# A nanobody against ribonuclease VapC

The surface this nanobody covers on ribonuclease VapC, from Candidatus Daviesbacteria, runs from a helix across neighbouring strands to the C-terminal tail. Hydrophobic side chains line it, with lysines along its edges.

Target: MEIALDTNIFILAYDKKTPKGDIARKLLQKNKESNTRIFISVIVIEEFLVRIYKQELEKDILKYEDFITAGGFITVVEVNRQIARTAAKLRAEYSSLRTPDAIHLATAIVSGAKLFITTDKRIPKNIKGLKVIVLSKTN

Starting nanobody: QVQLVESGGGLVQAGGSLRLSCAASGSIRNPLFMGWYRQAPGKQRELVAAIIIKSVTIYADSVKGRFTLSRDNAKNTVYLQMNSLKPEDTAVYYCNVFKKGDYWGQGTQVTVSS

In silico complex, binder last:
């Protein structure tokens, strides 16, 4: 089973100040099982580490990077020309779609993921061949 | 090859309860997504509740604490128990199962009168 996640899933799983993090952590822990593979864009690492630099925690930067890549079932996908072309096509079809989101979606498509999980309600839900799941905010 | 049969909708007064069921026929094993969407007239379809990746259950904020999603693997059936119903829960409810393909029920009407 192949799925893709956007950055906000990792932010929720990291942020222990909110109950919403429990859902994200369960999602990541269940994906430690051998039958599910997670594909993420390398941009997920960039977007996540912004928080770490802002909190002045960069002494442990590799530890926080390891949080994203832990378990060996997460594949970090570089942005290559095929992903860039796919992202451009998505942005042409969905004019409100910004480049980082388009790269996350293009990475999912090119990697063969069937499920894309996000917290952003603005992500298009009618992308052919990719089921987009929007996690709602919960108390 | 997959057929989804929904039941349990109807008319109910505010504060009441309904239980929706969705029985999947055919060979759906370990779906990536199994759950319920709803669509009110003039509004976009929205996710209500789902089980994802076999075991993670998610709910829309508007229904959390009132609705409970459960699954009977032996009957290949998912249930949505809807308690403390409100007029704003009025919608057509669609069962949805995803594994390699996206499968939808025909929808069941839920009407909550005030």
């Amino acid at each position: 089973m192949e799925i893709a996640l956007d950055t906000n899933i990792f932010i929720l799983a990291y942020d222990k100040k909110t109950p919403k993090g429990d859902i994200a952590r369960k999602l990541l822990q269940k994906n430690k099982e051998s039958n599910t593979r997670i594909f993420i864009s390398v941009i997920v690492i960039e977007e996540f580490l912004v928080r770490i630099y802002k909190q002045e925690l960069e002494k442990d930067i590799l530890k926080y990077e390891d949080f994203i890549t832990a378990g060996g079932f997460i594949t970090v996908v570089e942005v290559n020309r095929q992903i860039a072309r796919t992202a451009a096509k998505l942005r042409a079809e969905y004019s409100s779609l910004r480049t980082p989101d388009a790269i996350h979606l293009a990475t999912a498509i090119v990697s063969g993921a069937k499920l894309f999980i996000t917290t952003d309600k603005r992500i298009p839900k009618n992308i052919k061949g990719l089921k987009v799941i929007v996690l709602s905010k919960t108390n | 090859q997959v057929q989804l049969v929904e039941s349990g909708g109807g008319l109910v007064q505010a504060g009441g309860s309904l239980r929706l069921s969705c029985a999947a026929s055919g060979s759906i094993r370990n779906p990536l997504f199994m759950g319920w969407y709803r669509q009110a007239p003039g509004k976009q379809r929205e996710l209500v509740a789902a089980i994802i990746i076999k075991s993670v259950t998610i709910y829309a904020d508007s229904v959390k604490g009132r609705f409970t999603l459960s699954r009977d693997n032996a009957k290949n059936t998912v249930y949505l128990q809807m308690n403390s119903l409100k007029p704003e829960d009025t919608a057509v409810y669609y069962c949805n199962v995803f594994k390699k393909g996206d499968y939808w029920g025909q929808g069941t009407q839920v009407t909550v009168s005030s």

All structures and effects described here are computed, not measured. Numbering is sequential along each chain rather than by antibody convention, and residues belong to the nanobody unless marked as the target's. Each mutant is built on, and compared with, the best design so far, called the template.

## CDR1 and the target's N-terminus

N30D adds a negative charge to CDR1, where the asparagine grazes target M1. It appears inconsequential for predicted binding, and the template stands. The aspartate only brushes target E33, probably too peripheral a contact to matter.

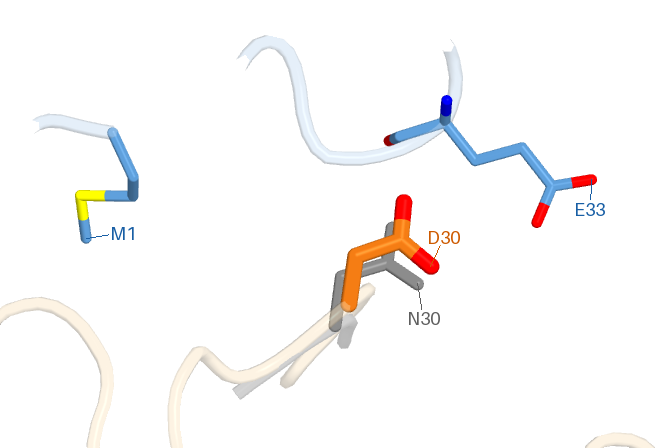
N30D near target M1 and E33, with the old side chain gray, the new one orange and target residues blue. Only one of the repeated predictions is pictured each time, with dashes for its possible hydrogen bonds; only those that persist from model to model count as bonds in the text.

L32A shortens a side chain that rests on target M1, K114 and L115. The mutant is predicted to outperform the template and replaces it. Alanine keeps only target L115, while I53 picks up target M1. These contacts do not readily explain the gain.

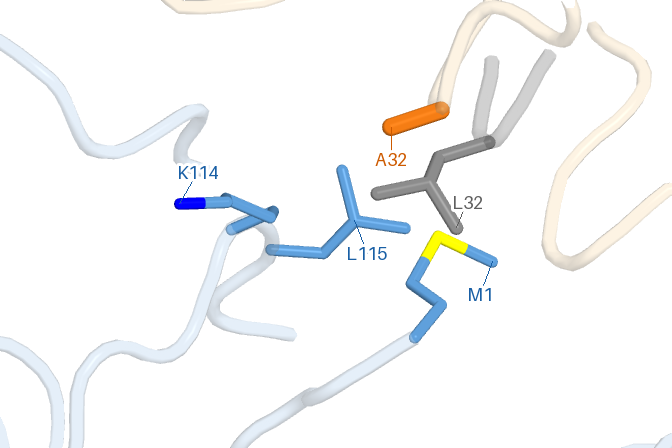
L32A beside target M1, K114 and L115.

## CDR3 and the surface around target K131

I52M/D102Y changes a CDR2 isoleucine lying against target L27 and L115, and a CDR3 aspartate salt-bridged to target K131. Prediction places it far below the template. No reliable pose emerges, so the damage cannot be traced to either site.

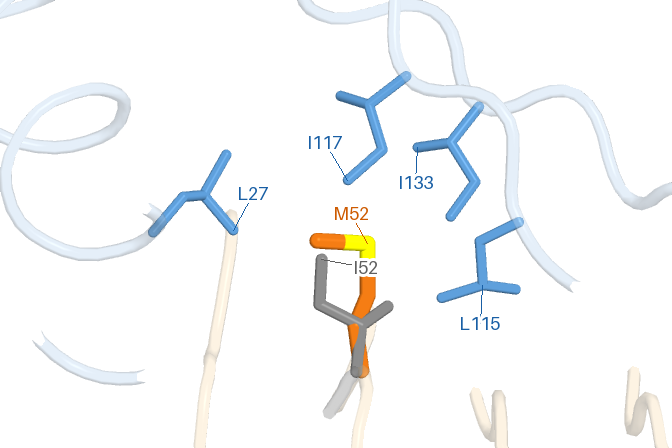
I52M laid onto the template's pose, near target L27, L115, I117 and I133.

D102Y alone replaces the same salt-bridging aspartate. It appears detrimental to predicted binding, though less so than the pair, which suggests that I52M adds harm. Tyrosine lies against target K131 and hydrogen-bonds to the backbone of target L130 and K131, apparently a poor exchange for a complementary charge.

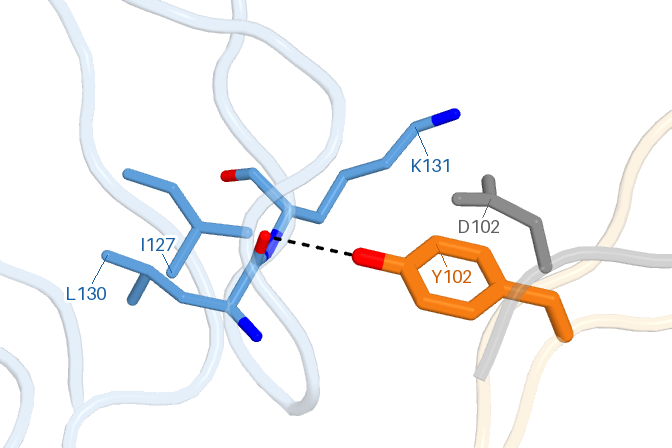
D102Y beside target L130 and K131.

A32M/N96K lengthens the alanine touching target L115 and replaces an asparagine hydrogen-bonded to target K131. The template is expected to remain much the better binder. The mutant has no dependable pose. Repulsion between the two lysines is plausible, but neither mutation is isolated.

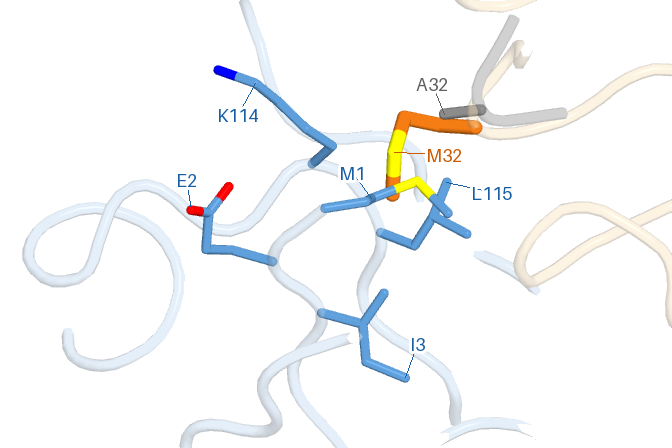
A32M laid onto the template's pose, near target M1, K114 and L115.

A32N/K54T alters the alanine on target L115 and a CDR2 lysine with no stable contact. Prediction puts it level with the template, which is kept. N32 reaches target M1, K114 and L115, and T54 skims target S34. Both sites seem tolerant in this background.

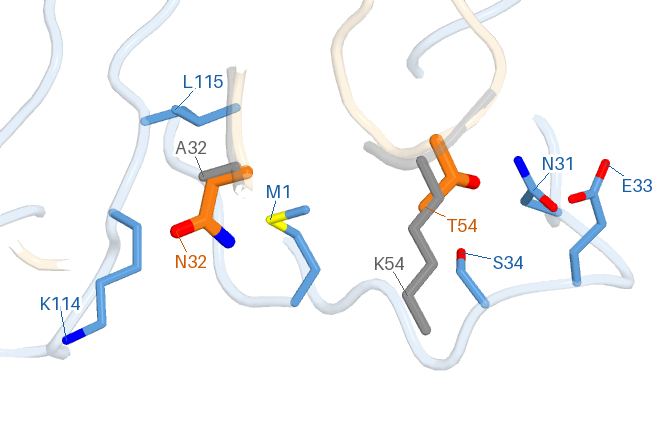
A32N/K54T near target M1, S34, K114 and L115.

F98D puts a carboxylate in place of a ring lying against target K114, G129, L130 and K131. It appears highly detrimental to predicted binding, and no convincing pose is found. Lysines offer long hydrocarbon stems as well as charge, and a short aspartate probably cannot cover them as a ring does.

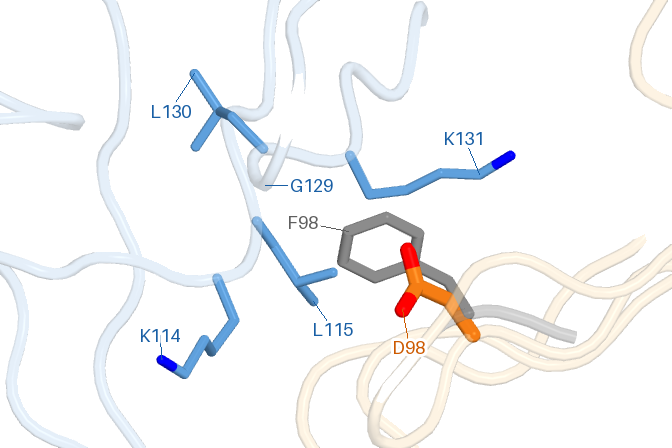
F98D laid onto the template's pose, near target K114, G129, L130 and K131.

A32G/N96G strips away the side chains touching target L115 and K131. The template is expected to bind far better. The mutant's pose is uncertain, and lost contacts or a more flexible backbone at either site could be responsible.

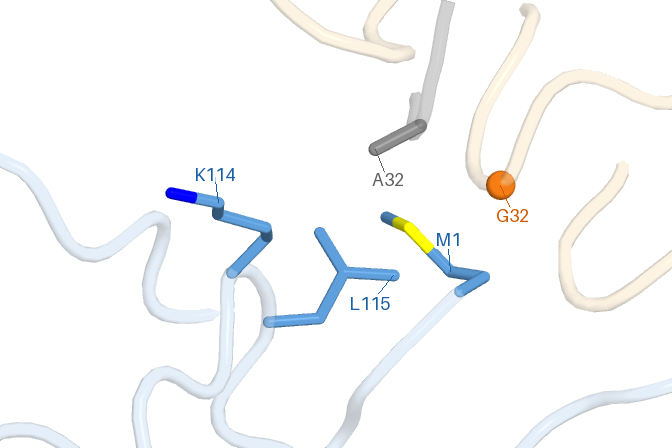
A32G near target M1, K114 and L115.

F33Q/F98E replaces two rings, the first on target K131 and I133, the second between target K114 and K131. Prediction places it below the template. The pose shifts: Q33 meets target L115 and K131, while E98 touches both lysines but loses target G129 and L130. Reduced hydrophobic cover may be the cost, though the two mutations cannot be separated.

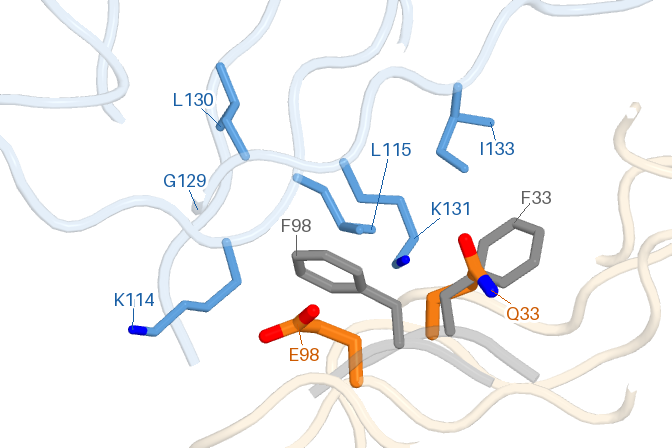
F33Q/F98E among target K114, L115, K131 and I133.

## CDR2 and the loop after the target helix

S55T adds a methyl group to a serine with no lasting target contact. It appears strongly beneficial to predicted binding and becomes the template. T55 hydrogen-bonds to target N31 and rests on target E33, and the I53 backbone gains a hydrogen bond to target S34. Threonine's branch probably orients its hydroxyl and steadies the loop, outweighing lost contacts with target K26 and L27.

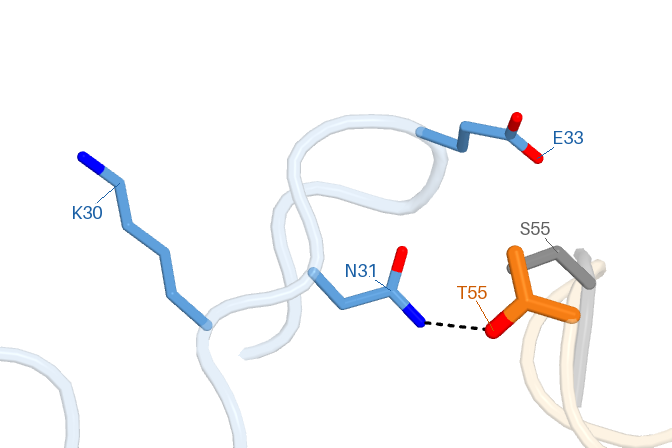
S55T beside target K30, N31 and E33.

N30D/T55L changes the asparagine grazing target M1 and the threonine bonded to target N31. The template is expected to remain much the stronger binder. L55 lies against target K26 and N31 without a hydrogen bond, and I53 and K54 lose their bonds to the target loop. Since N30D was neutral earlier, T55L is the likelier cause.

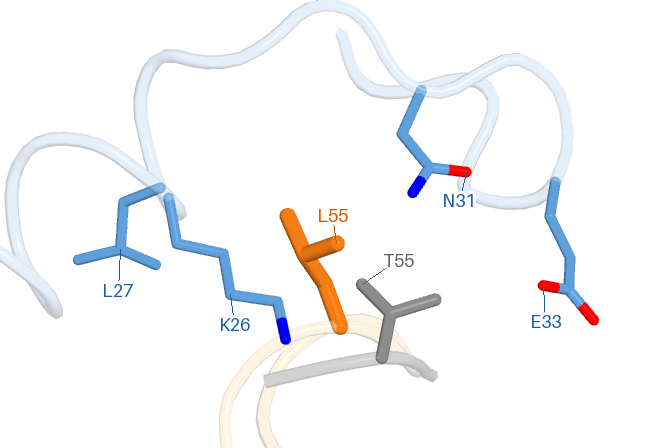
T55L near target K26, L27, N31 and E33.

A32N/K54G alters the alanine on target M1 and L115, and a lysine that now touches target E33 and S34 and bonds to the former's backbone. Prediction places it far below the template. N32 keeps the alanine's contacts, but G54 holds none, and the I53 bond to target S34 disappears. Glycine may loosen CDR2, although it is not tested alone.

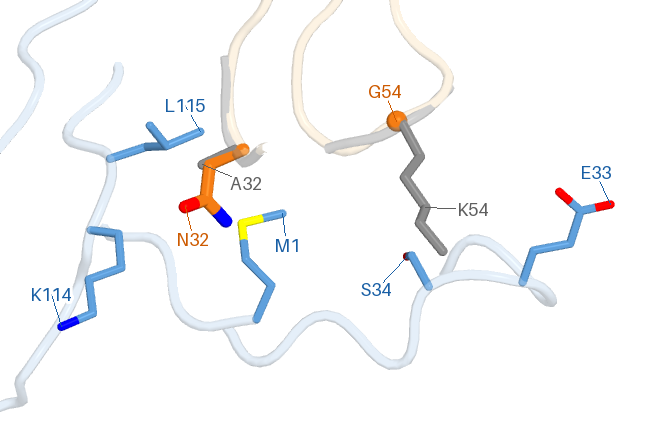
A32N/K54G near target M1, E33, S34 and L115.

T55K/V56S replaces the threonine at target N31 and E33 and a valine resting on target I23 and L27. It appears severely detrimental to predicted binding. K55 finds no stable partner, S56 barely reaches target K30, and I53 loses both backbone bonds. The pair seems to give up polar anchoring and hydrophobic contact together.

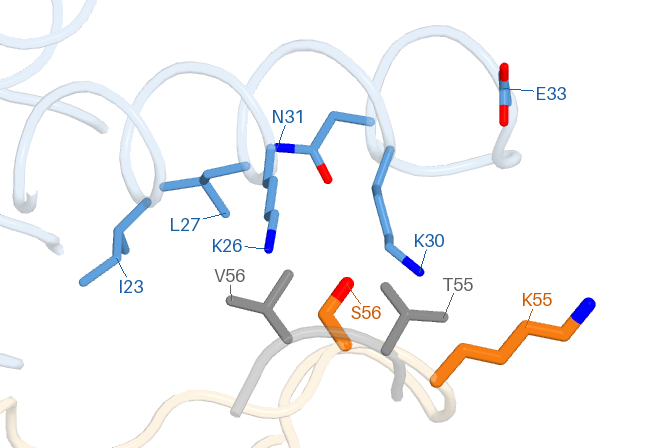
T55K/V56S near target I23, L27, N31 and E33.

## CDR1 and its neighbouring loops

N30D/F33L changes the asparagine near target M1 and the ring on target K131 and I133. The mutant is expected to outperform the template and takes its place. D30 remains marginal, L33 touches only target I133, and framework K64 gains a hydrogen bond to target N139. The earlier neutrality of N30D points tentatively to leucine fitting better.

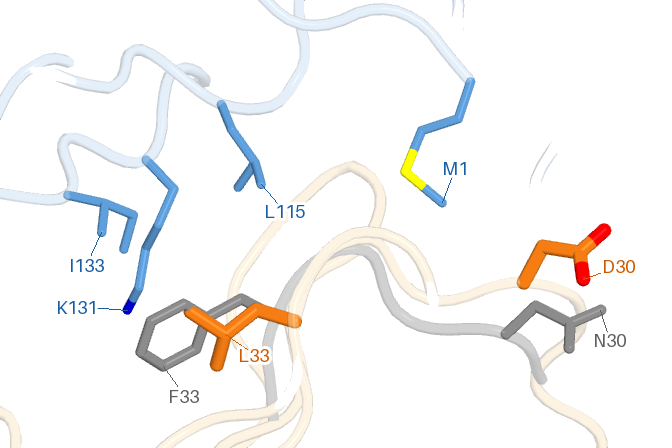
N30D/F33L near target M1, K131 and I133.

A32L restores leucine where alanine touches target M1 and L115. Prediction puts it level with the template, so alanine stays. Leucine adds target K114, but the I53 bond to target N31 is lost, perhaps cancelling the gain. Alanine's earlier advantage seems to depend on the surrounding sequence.

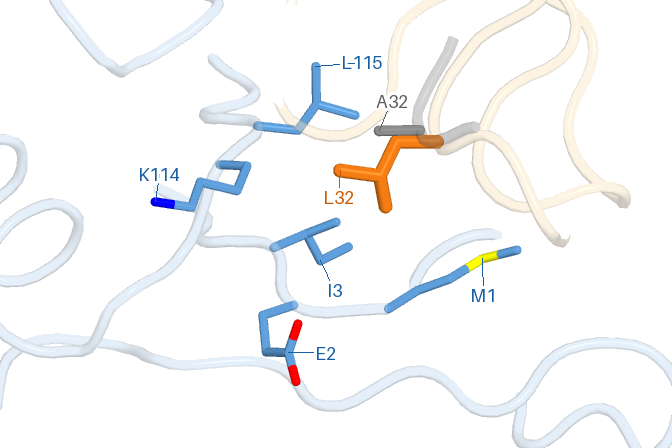
A32L beside target M1, K114 and L115.

T55Y sets a large ring in place of the threonine at target N31 and E33. It appears detrimental to predicted binding. Y55 rests on target S34, while its bond to target N31 and both I53 backbone bonds vanish. Tyrosine's hydroxyl probably sits too far out to stand in for threonine's.

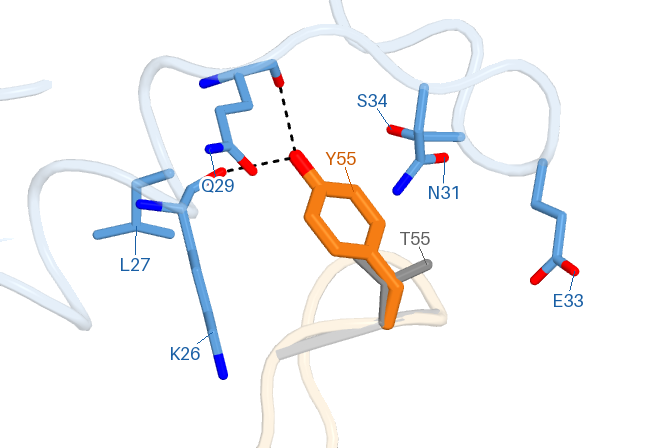
T55Y near target N31, E33 and S34.

A32L/I53P changes the alanine on target M1 and L115 and an isoleucine that touches target I3 and bonds through its backbone to target N31 and S34. The template is expected to bind far better. L32 again adds target K114, but P53 merely grazes target M1. With A32L neutral alone, the likely cause is proline, which lacks a backbone NH and restricts the loop's shape.

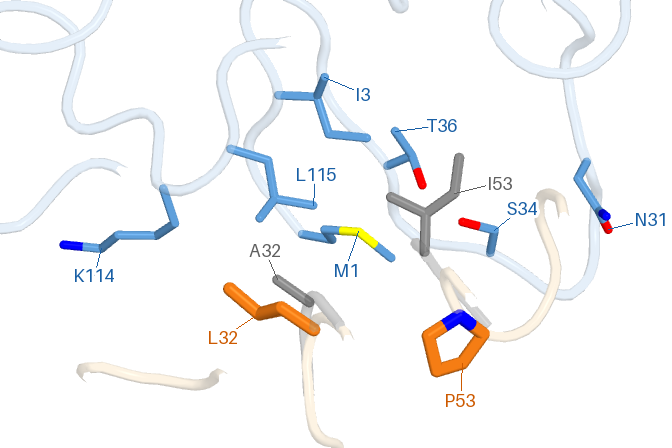
A32L/I53P near target M1, I3, N31 and S34.

P31V/F98Y replaces a proline skimming target M1 and the ring against target K114, L130 and K131. Prediction places it above the template, and both mutations are kept. V31 stays peripheral, while Y98 retains both lysines and hydrogen-bonds to the backbone of target G129. A32 also reaches target K114. The new bond is an attractive explanation, but valine may contribute by changing CDR1.

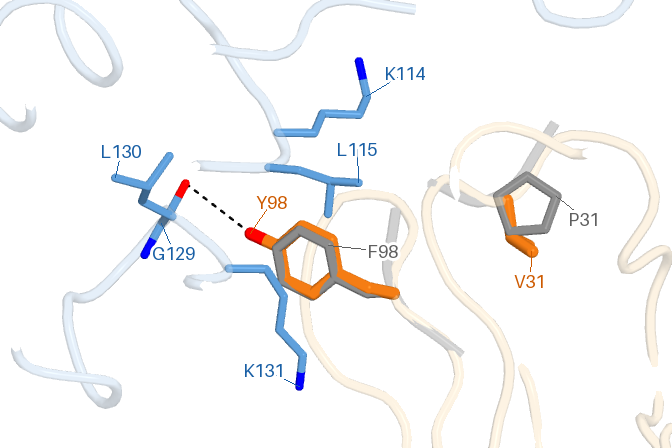
P31V/F98Y, with target K114, G129, L130 and K131 drawn.

## What the target wants

The best design carries N30D/P31V/L32A/F33L/S55T/F98Y. It is predicted to bind far better than the starting nanobody, with a confidently modelled interface.

Final nanobody: QVQLVESGGGLVQAGGSLRLSCAASGSIRDVALMGWYRQAPGKQRELVAAIIIKTVTIYADSVKGRFTLSRDNAKNTVYLQMNSLKPEDTAVYYCNVYKKGDYWGQGTQVTVSS

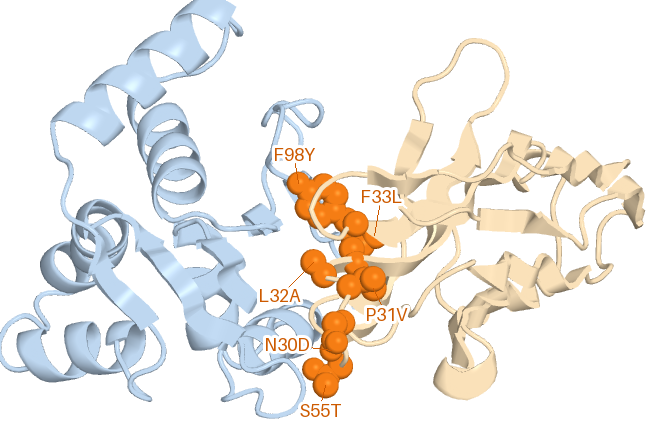
The final complex, with the target pale blue, the nanobody pale orange and side chains that differ from the start as orange spheres.

At the target loop from N31 to S34, the predictions favor a small, branched hydrogen-bonding residue, T55, beside the backbone bonds of I53. Around target K114 and K131 they favor an aromatic ring at 98 and an acid at 102, with N96 and framework Y37 also bonding to target K131. Hydrophobic L33, I52, I53, V56 and I58 cover the target's strands, helix and tail, although their individual contributions are not isolated. Position 32 accommodates several side chains, and position 30 seems to matter little.

The predictions argue against long or bulky residues at 55, acids at 98, loss of the charge at 102 and proline at 53. With less certainty, because these appear only in pairs, they also disfavor methionine at 52, glycine at 54, serine at 56, and lysine or glycine at 96.